Designing a minibinder against a CdiI immunity protein domain

An arginine sits on a strand of the target, offering a charged tip for salt bridges and a long stem for nonpolar packing. Around it, strands, loops and a helical stretch make up the binding site on this CdiI immunity protein domain-containing protein from Mycobacteriaceae. All structures and binding effects described here are computed, and none is measured by experiment.

Target sequence: MSGFVRFIEDDWSWSSSMTRLLFDFLVDQLPEGHARSYIEELRDNNVMMLDLRDPSQDLIVAAIVDDFPRYLEGMDSNLRMSLQPGFTELLKLANSQHRHNQATTA

Starting binder, 93 residues: MSKAEEAEKRVREEAEKVLSGGANRDNMINLMFAVGLVVVYYPGKDPEKAQEAIDVLKELVKRFGFDEGPEFNELLDSAEEALKEKVEEVEAQ

Predicted complex (target, then binder):
Amino acid sequence: MSGFVRFIEDDWSWSSSMTRLLFDFLVDQLPEGHARSYIEELRDNNVMMLDLRDPSQDLIVAAIVDDFPRYLEGMDSNLRMSLQPGFTELLKLANSQHRHNQATTA
Amino acid sequence: MSKAEEAEKRVREEAEKVLSGGANRDNMINLMFAVGLVVVYYPGKDPEKAQEAIDVLKELVKRFGFDEGPEFNELLDSAEEALKEKVEEVEAQ
Repeated sequence: MSGFVRFIEDDWSWSSSMTRLLFDFLVDQLPEGHARSYIEELRDNNVMMLDLRDPSQDLIVAAIVDDFPRYLEGMDSNLRMSLQPGFTELLKLANSQHRHNQATTA
Repeated sequence: MSKAEEAEKRVREEAEKVLSGGANRDNMINLMFAVGLVVVYYPGKDPEKAQEAIDVLKELVKRFGFDEGPEFNELLDSAEEALKEKVEEVEAQ
């Protein structure tokens, strides 16, 4: 089963397990509200698809950019090292999306 | 309009784009996301409508040859499994 996150620059696709790990992080990090509830609904229904191209969703993108690196650093070092290449690509795409969102919402 | 009704409307809109503009990976993925939202929101109200959305995607994947590689087959399998789990959850209530 595959997971899929869309950014305006490109799509990020990895295993459903790794996408679920991202969703678990987002649910823990996001404040109560529509964004957290949306991620919870996707995760709980095993729909590992998230479209982050709309600037209105920047709260989620910002959480990835600002907080996900620290979350990864808190993992067991062997696990973190095996996951780092895939999540490095995620962070690259999220940073590009965040810059785009800040330019369009101003 | 409820989230379930909005998701179903999105499936129709994305399917129409595929049929009118020709299928490519980008618009097929947009359609797949719309089907995913129907799976999230519709089974509690009408699981047959959720299955109909999956069936639209299956037909277009097959019609346009996207079933020749693993990507859309895996996505379709995931959607079917998610719907089956949700239907079983609803029936247990």

The starting binder meets the site, including that arginine, Arg6, mainly through helix 2, with further contacts from helix 4. Each round mutates the incumbent, the best design so far, and is compared with it.

1. What does I29S/F33Y do in binder helix 2? Result: Predicted affinity decreases. In the incumbent, Ile29 and Phe33 both rest against target Phe4 and Arg6, and Phe33 also covers target Met49, Leu50 and Asp51. The variant cannot be placed reliably on the target. Both mutations add a hydroxyl to a packed patch, which may be unfavorable, but their effects cannot be separated.

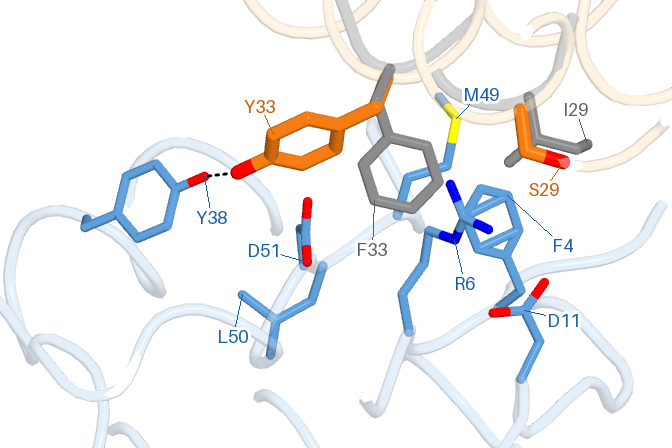
I29S/F33Y near target Phe4, Arg6 and Met49, with old side chains in gray, new ones in orange and target residues in blue. Throughout, dashed lines are the polar contacts of just the one model drawn; the text follows the consensus of the predictions, so the two can differ.

2. How does V40T, further along helix 2, fare? Result: It brings a predicted loss. Binder Val40 lies against target Asn45 and Val47. Threonine has nearly the same shape but trades a methyl for a hydroxyl, which can be costly to bury without a partner. No dependable model of the complex emerges to check that idea, and the starting design remains the incumbent.

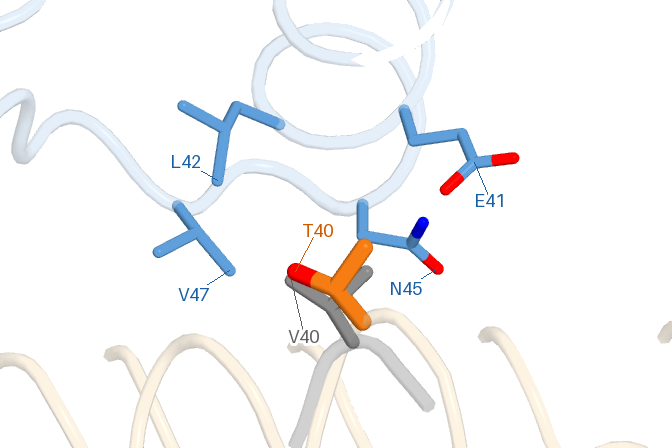
V40T beside target Glu41, Leu42, Asn45 and Val47.

3. What follows from F33L/P43S, in helix 2 and the loop after it? Result: The predicted gain is large, and both mutations are carried forward. Binder Leu33 reaches the same target residues as phenylalanine, while Ser43 grazes target Asn45 where proline had no lasting contact. New packing appears elsewhere: binder Val40 on target Leu42, binder Glu81 on target Met1, and binder Ala82 on target Asn46. A smaller side chain or a freer loop may let the helices settle better, though neither mutation is tested alone.

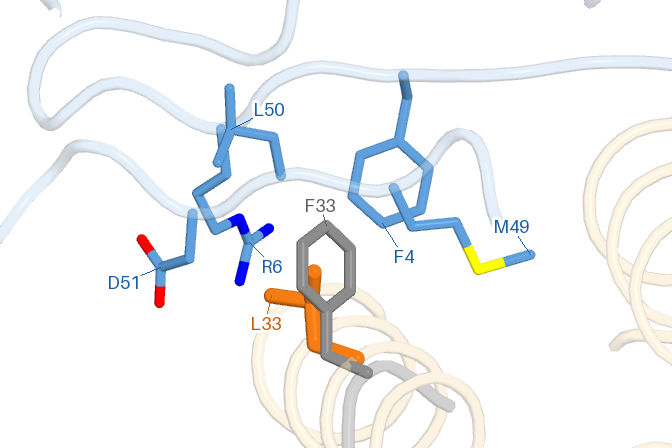
F33L among target Phe4, Arg6, Met49, Leu50 and Asp51.

4. What does V40T do on this new incumbent? Result: Predicted affinity increases, and Thr40 is kept. It retains valine's packing against target Glu41, Leu42 and Asn45, gives up Val47, and adds a backbone hydrogen bond to Asn45. Binder Glu85 and Lys86 now lean on target Asn46 and Asn45 respectively, while binder Leu33 leaves target Phe4. The same mutation gives a predicted loss in round 2, so its value apparently depends on how F33L/P43S seats the binder.

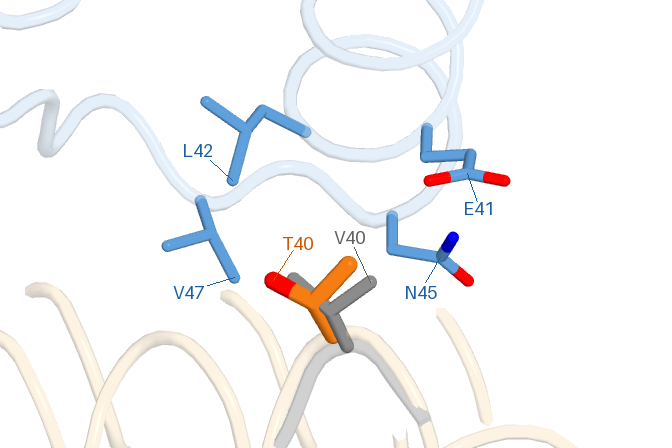
V40T with target Glu41, Leu42, Asn45 and Val47 around it.

5. How does the design respond to K3H/N30Y, in helices 1 and 2? Result: Predicted affinity decreases sharply. Binder Lys3 forms a salt bridge with target Glu41, which histidine does not replace. Binder Asn30 hydrogen bonds to target Arg6 and Arg53, whereas the bulkier tyrosine engages only Arg53. Binder Glu71 also comes near the like-charged target Asp11. Any of these changes could contribute.

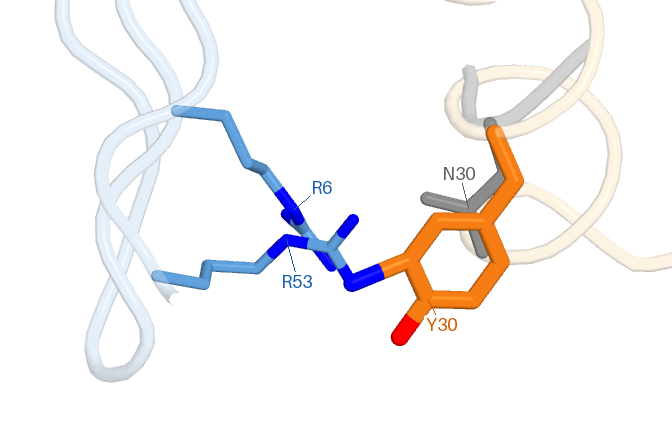
N30Y next to target Arg6 and Arg53.

6. What is the effect of L33W/K86F, in helices 2 and 4? Result: A large predicted loss follows. Binder Leu33 nestles among target Arg6, Met49 and Asp51, and binder Lys86 hydrogen bonds to target Asn45. The variant has no trustworthy bound arrangement, so its contacts are unknown. Tryptophan may be too large for the space, and a phenylalanine side chain cannot supply lysine's hydrogen bond.

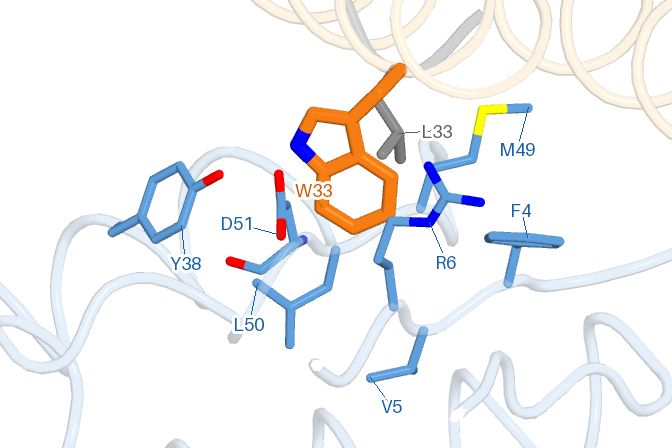
L33W laid onto the incumbent's pose, near target Phe4, Arg6, Met49 and Asp51.

7. What happens with E74L in helix 4? Result: Predicted affinity is about the same, and the incumbent stays. Binder Glu74 hydrogen bonds to target Ser2, which leucine only brushes. That bond seems to be worth little, perhaps because water can satisfy both partners equally well.

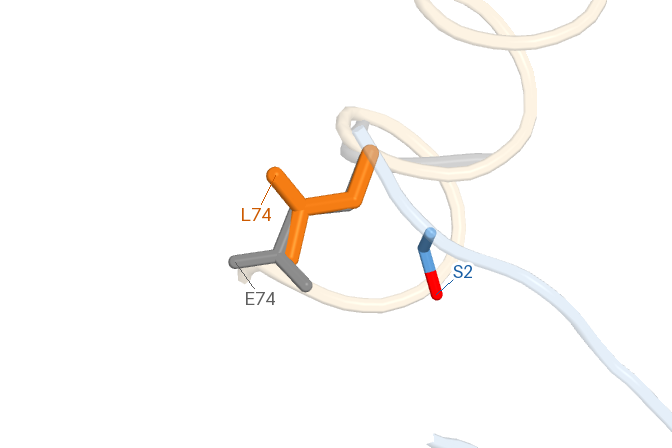
E74L beside target Ser2.

8. Where does D26Q, in helix 2, leave the design? Result: It gives a predicted loss. Binder Asp26 holds target Arg6 through a backbone hydrogen bond and a salt bridge. Glutamine keeps the backbone bond but offers a neutral hydrogen bond in place of the ion pair. Since this is the only mutation, the negative charge probably matters, although the longer side chain may also fit less well.

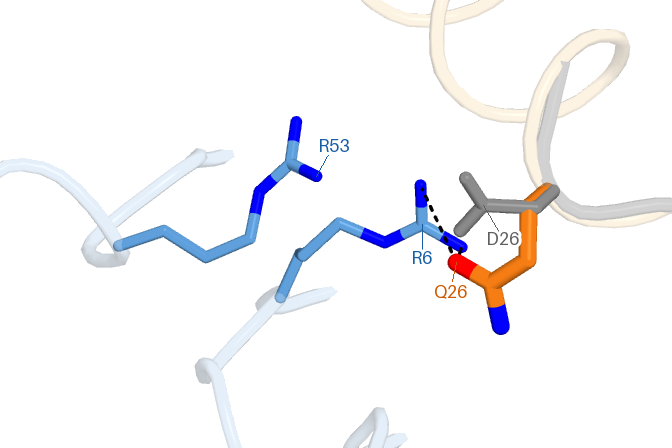
D26Q with target Arg6 and Arg53.

9. How does Y41F/K86R, in helices 2 and 4, compare? Result: Predicted affinity decreases. Binder Phe41 still lies against target Glu41 but lacks the hydroxyl with which tyrosine hydrogen bonds to it. Binder Arg86 reproduces lysine's hydrogen bond and packing with target Asn45. The missing hydroxyl is the more visible explanation, though a cost from arginine cannot be excluded.

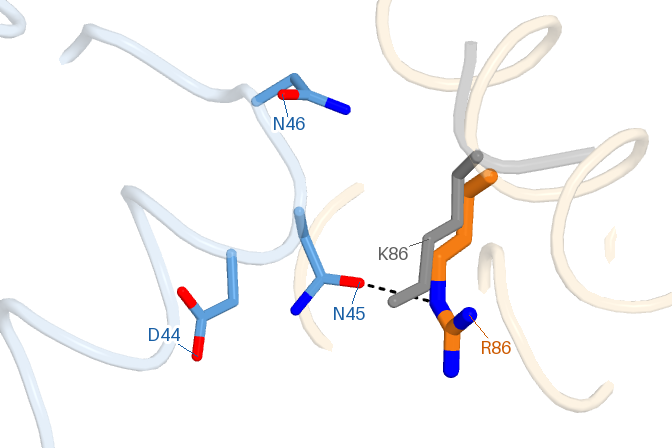
K86R near target Asp44, Asn45 and Asn46.

10. What comes of A79G/E81R, both in helix 4? Result: The predicted loss is large. Binder Ala79's faint contact with target Met49 disappears, and Arg81 only skims target Met1, against which glutamate packs. Binder Leu75 and Glu85 lose their packing on target Phe4 and Asn46, and binder Lys86 loses its hydrogen bond to target Asn45. Glycine's flexibility, the charge reversal or both may unsettle the whole helix.

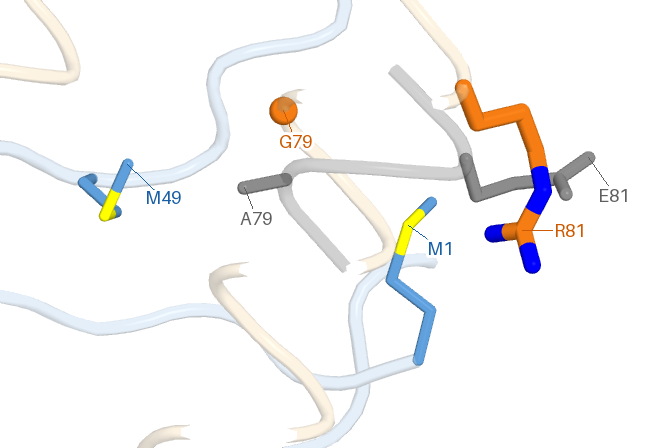
A79G/E81R alongside target Met1 and Met49.

11. What does the charge reversal E74R do in helix 4? Result: There is no clear predicted change, so Glu74 is retained. Its hydrogen bond to target Ser2 gives way to a glancing contact from arginine. With acidic, nonpolar and basic side chains all faring alike, this binder position appears tolerant.

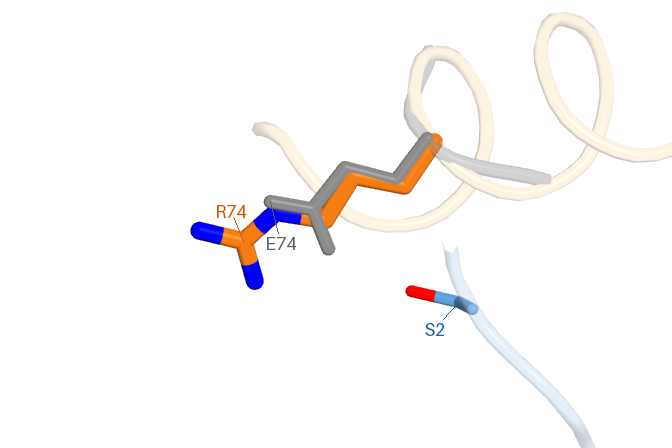
E74R next to target Ser2.

12. How does G21D/E85R, in a loop and helix 4, turn out? Result: Predicted affinity holds roughly level, and neither mutation is adopted. Binder position 21 has no persistent target contact as glycine or aspartate. Binder Arg85 rests on target Asn46 as glutamate does, despite approaching the like-charged target Arg20. A long side chain of either charge may be enough for that packing.

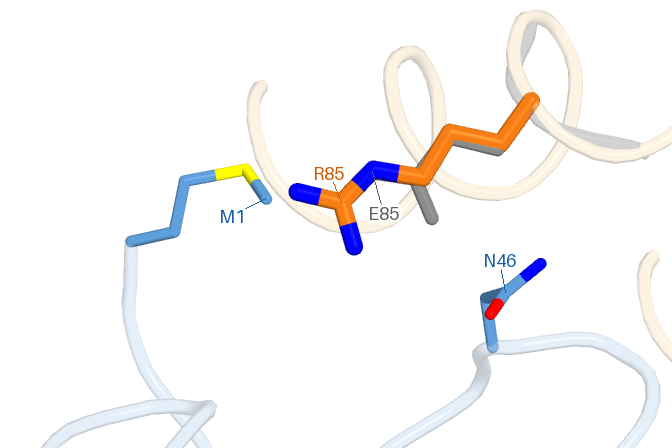
E85R near target Met1 and Asn46.

13. What is the outcome of I29W in helix 2? Result: Predicted affinity decreases steeply. Binder Ile29 fits against the ring of target Phe4 and against target Arg6, while the tryptophan variant yields no reliable complex. Tryptophan is also largely nonpolar, so hydrophobicity alone seems insufficient here, and isoleucine's compact shape probably counts.

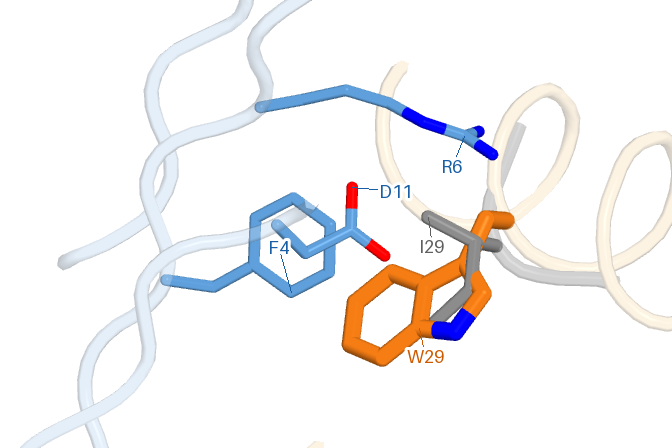
I29W among target Phe4, Arg6 and Asp11.

14. How does D26I/E81Q, in helices 2 and 4, affect the design? Result: It produces a large predicted loss. In the incumbent, Asp26 pairs with target Arg6 and Glu81 lies against target Met1. The variant's placement is too uncertain to read contacts from. Isoleucine cannot form a salt bridge, which makes it the likelier cause in light of round 8, but E81Q is not tested separately.

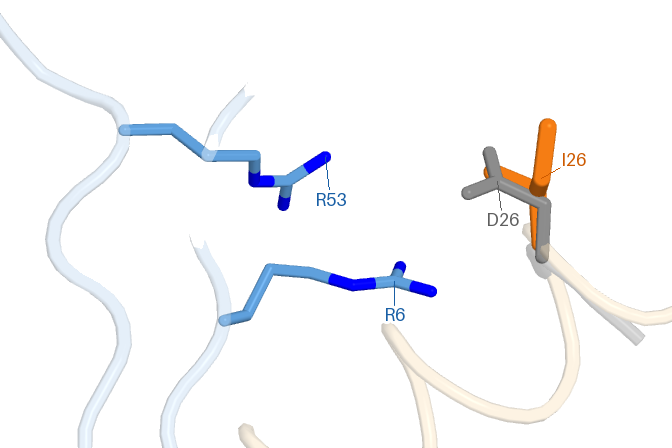
D26I laid onto the incumbent's pose, beside target Arg6 and Arg53.

15. What does L37Y/E89D, in helices 2 and 4, bring? Result: Predicted affinity decreases greatly. Binder Tyr37 keeps leucine's packing against target Tyr38 and adds a hydrogen bond to it, while shortening binder Glu89 removes only a marginal contact with target Asp44. These contacts do not explain the outcome, and they show that an extra hydrogen bond is no guarantee of a predicted gain.

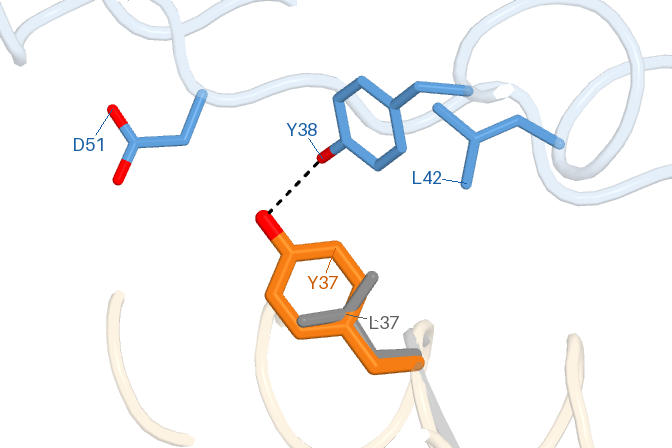
L37Y with target Tyr38, Leu42 and Asp51.

16. What happens with R25S/T40S, at opposite ends of helix 2? Result: The pair gives a large predicted loss. Binder Ser25 escapes arginine's closeness to the like-charged target Arg6 but forfeits the salt bridge with target Asp11. Binder Ser40 keeps the backbone bond to target Asn45, yet its packing shifts from target Glu41, Leu42 and Asn45 to Val47 alone. Binder Lys3 and Tyr41 also lose their polar links to target Glu41, and binder Glu85 leaves target Asn46. Either shortened side chain could be responsible.

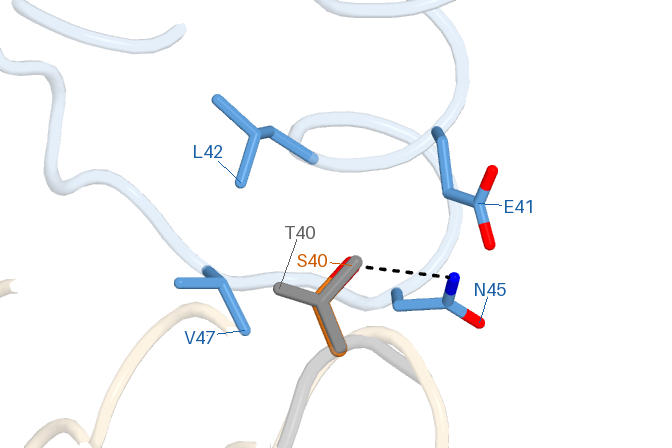
T40S among target Glu41, Leu42, Asn45 and Val47.

17. How does E81S in helix 4 fare? Result: Predicted affinity is essentially unchanged, and the incumbent stands. Serine sits against target Met1 as glutamate does, so neither charge nor length seems necessary at binder position 81. This supports suspicion of the partner mutations in rounds 10 and 14, without showing that arginine or glutamine is harmless here.

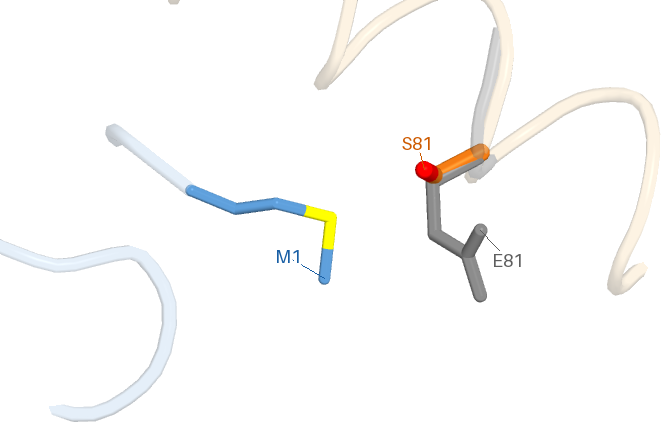
E81S beside target Met1.

18. What follows from I29D/L37V, both in helix 2? Result: There is a large predicted loss. The incumbent's Ile29 covers target Phe4 and Arg6, and its Leu37 meets target Tyr38. No convincing bound structure is found for the variant. Although aspartate could in principle pair with arginine, it may put a charge where nonpolar packing is needed, and valine may fall short of target Tyr38.

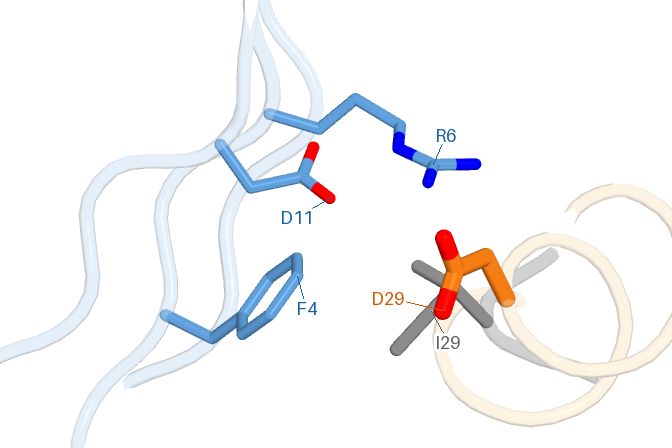
I29D laid onto the incumbent's pose, near target Phe4, Arg6 and Asp11.

19. What is the effect of E52K/S78N, in helices 3 and 4? Result: Predicted affinity decreases. Binder position 52 makes no lasting target contact either way. Binder Asn78 keeps serine's hydrogen bond to the backbone of target Ser2, adds another bond to that residue and touches target Met1. However, binder Glu74, Leu75 and Glu85 lose their respective contacts with target Ser2, Phe4 and Asn46. The larger asparagine may displace helix 4, though the charge reversal could also contribute.

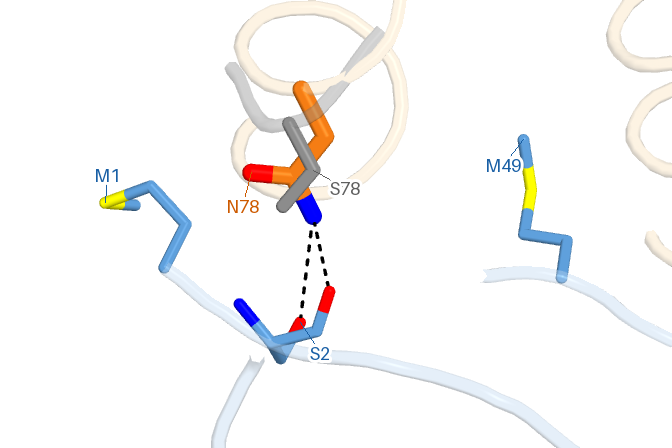
S78N near target Met1, Ser2 and Met49.

Which design is best overall? It is the incumbent from round 4, carrying F33L/P43S/V40T, with a large predicted gain over the start and a confidently modelled interface.

Final sequence: MSKAEEAEKRVREEAEKVLSGGANRDNMINLMLAVGLVVTYYSGKDPEKAQEAIDVLKELVKRFGFDEGPEFNELLDSAEEALKEKVEEVEAQ

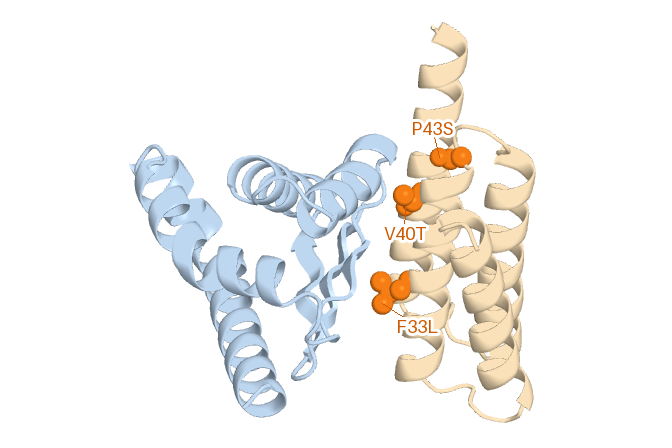
The whole final complex, with the target in pale blue, the binder in pale orange and the side chains of F33L/P43S/V40T as orange spheres.

What does this target want from a binder? The predictions favor a helix that surrounds target Arg6 with both polar and nonpolar partners: an acid at binder position 26, a small hydrogen bonding residue at 30, and medium aliphatic side chains at 29 and 33. They also favor keeping binder Arg25 opposite target Asp11 and binder Leu37 against target Tyr38. Among these positions, only 26 and 29 are tested by single mutations.

At the target's helical stretch, the favored design has threonine at binder position 40, provided F33L/P43S is present. Binder Lys3 and Tyr41 give target Glu41 a positive charge and a hydroxyl, and binder Lys86 donates a hydrogen bond to target Asn45. Binder positions 74, 81 and 85 tolerate some very different side chains.

The predictions argue against tryptophan or small polar residues in the patch formed by binder positions 29 and 33, against removing the salt bridges, and possibly against glycine within helix 4. They favor preserving the fit of both contacting helices over adding a local hydrogen bond.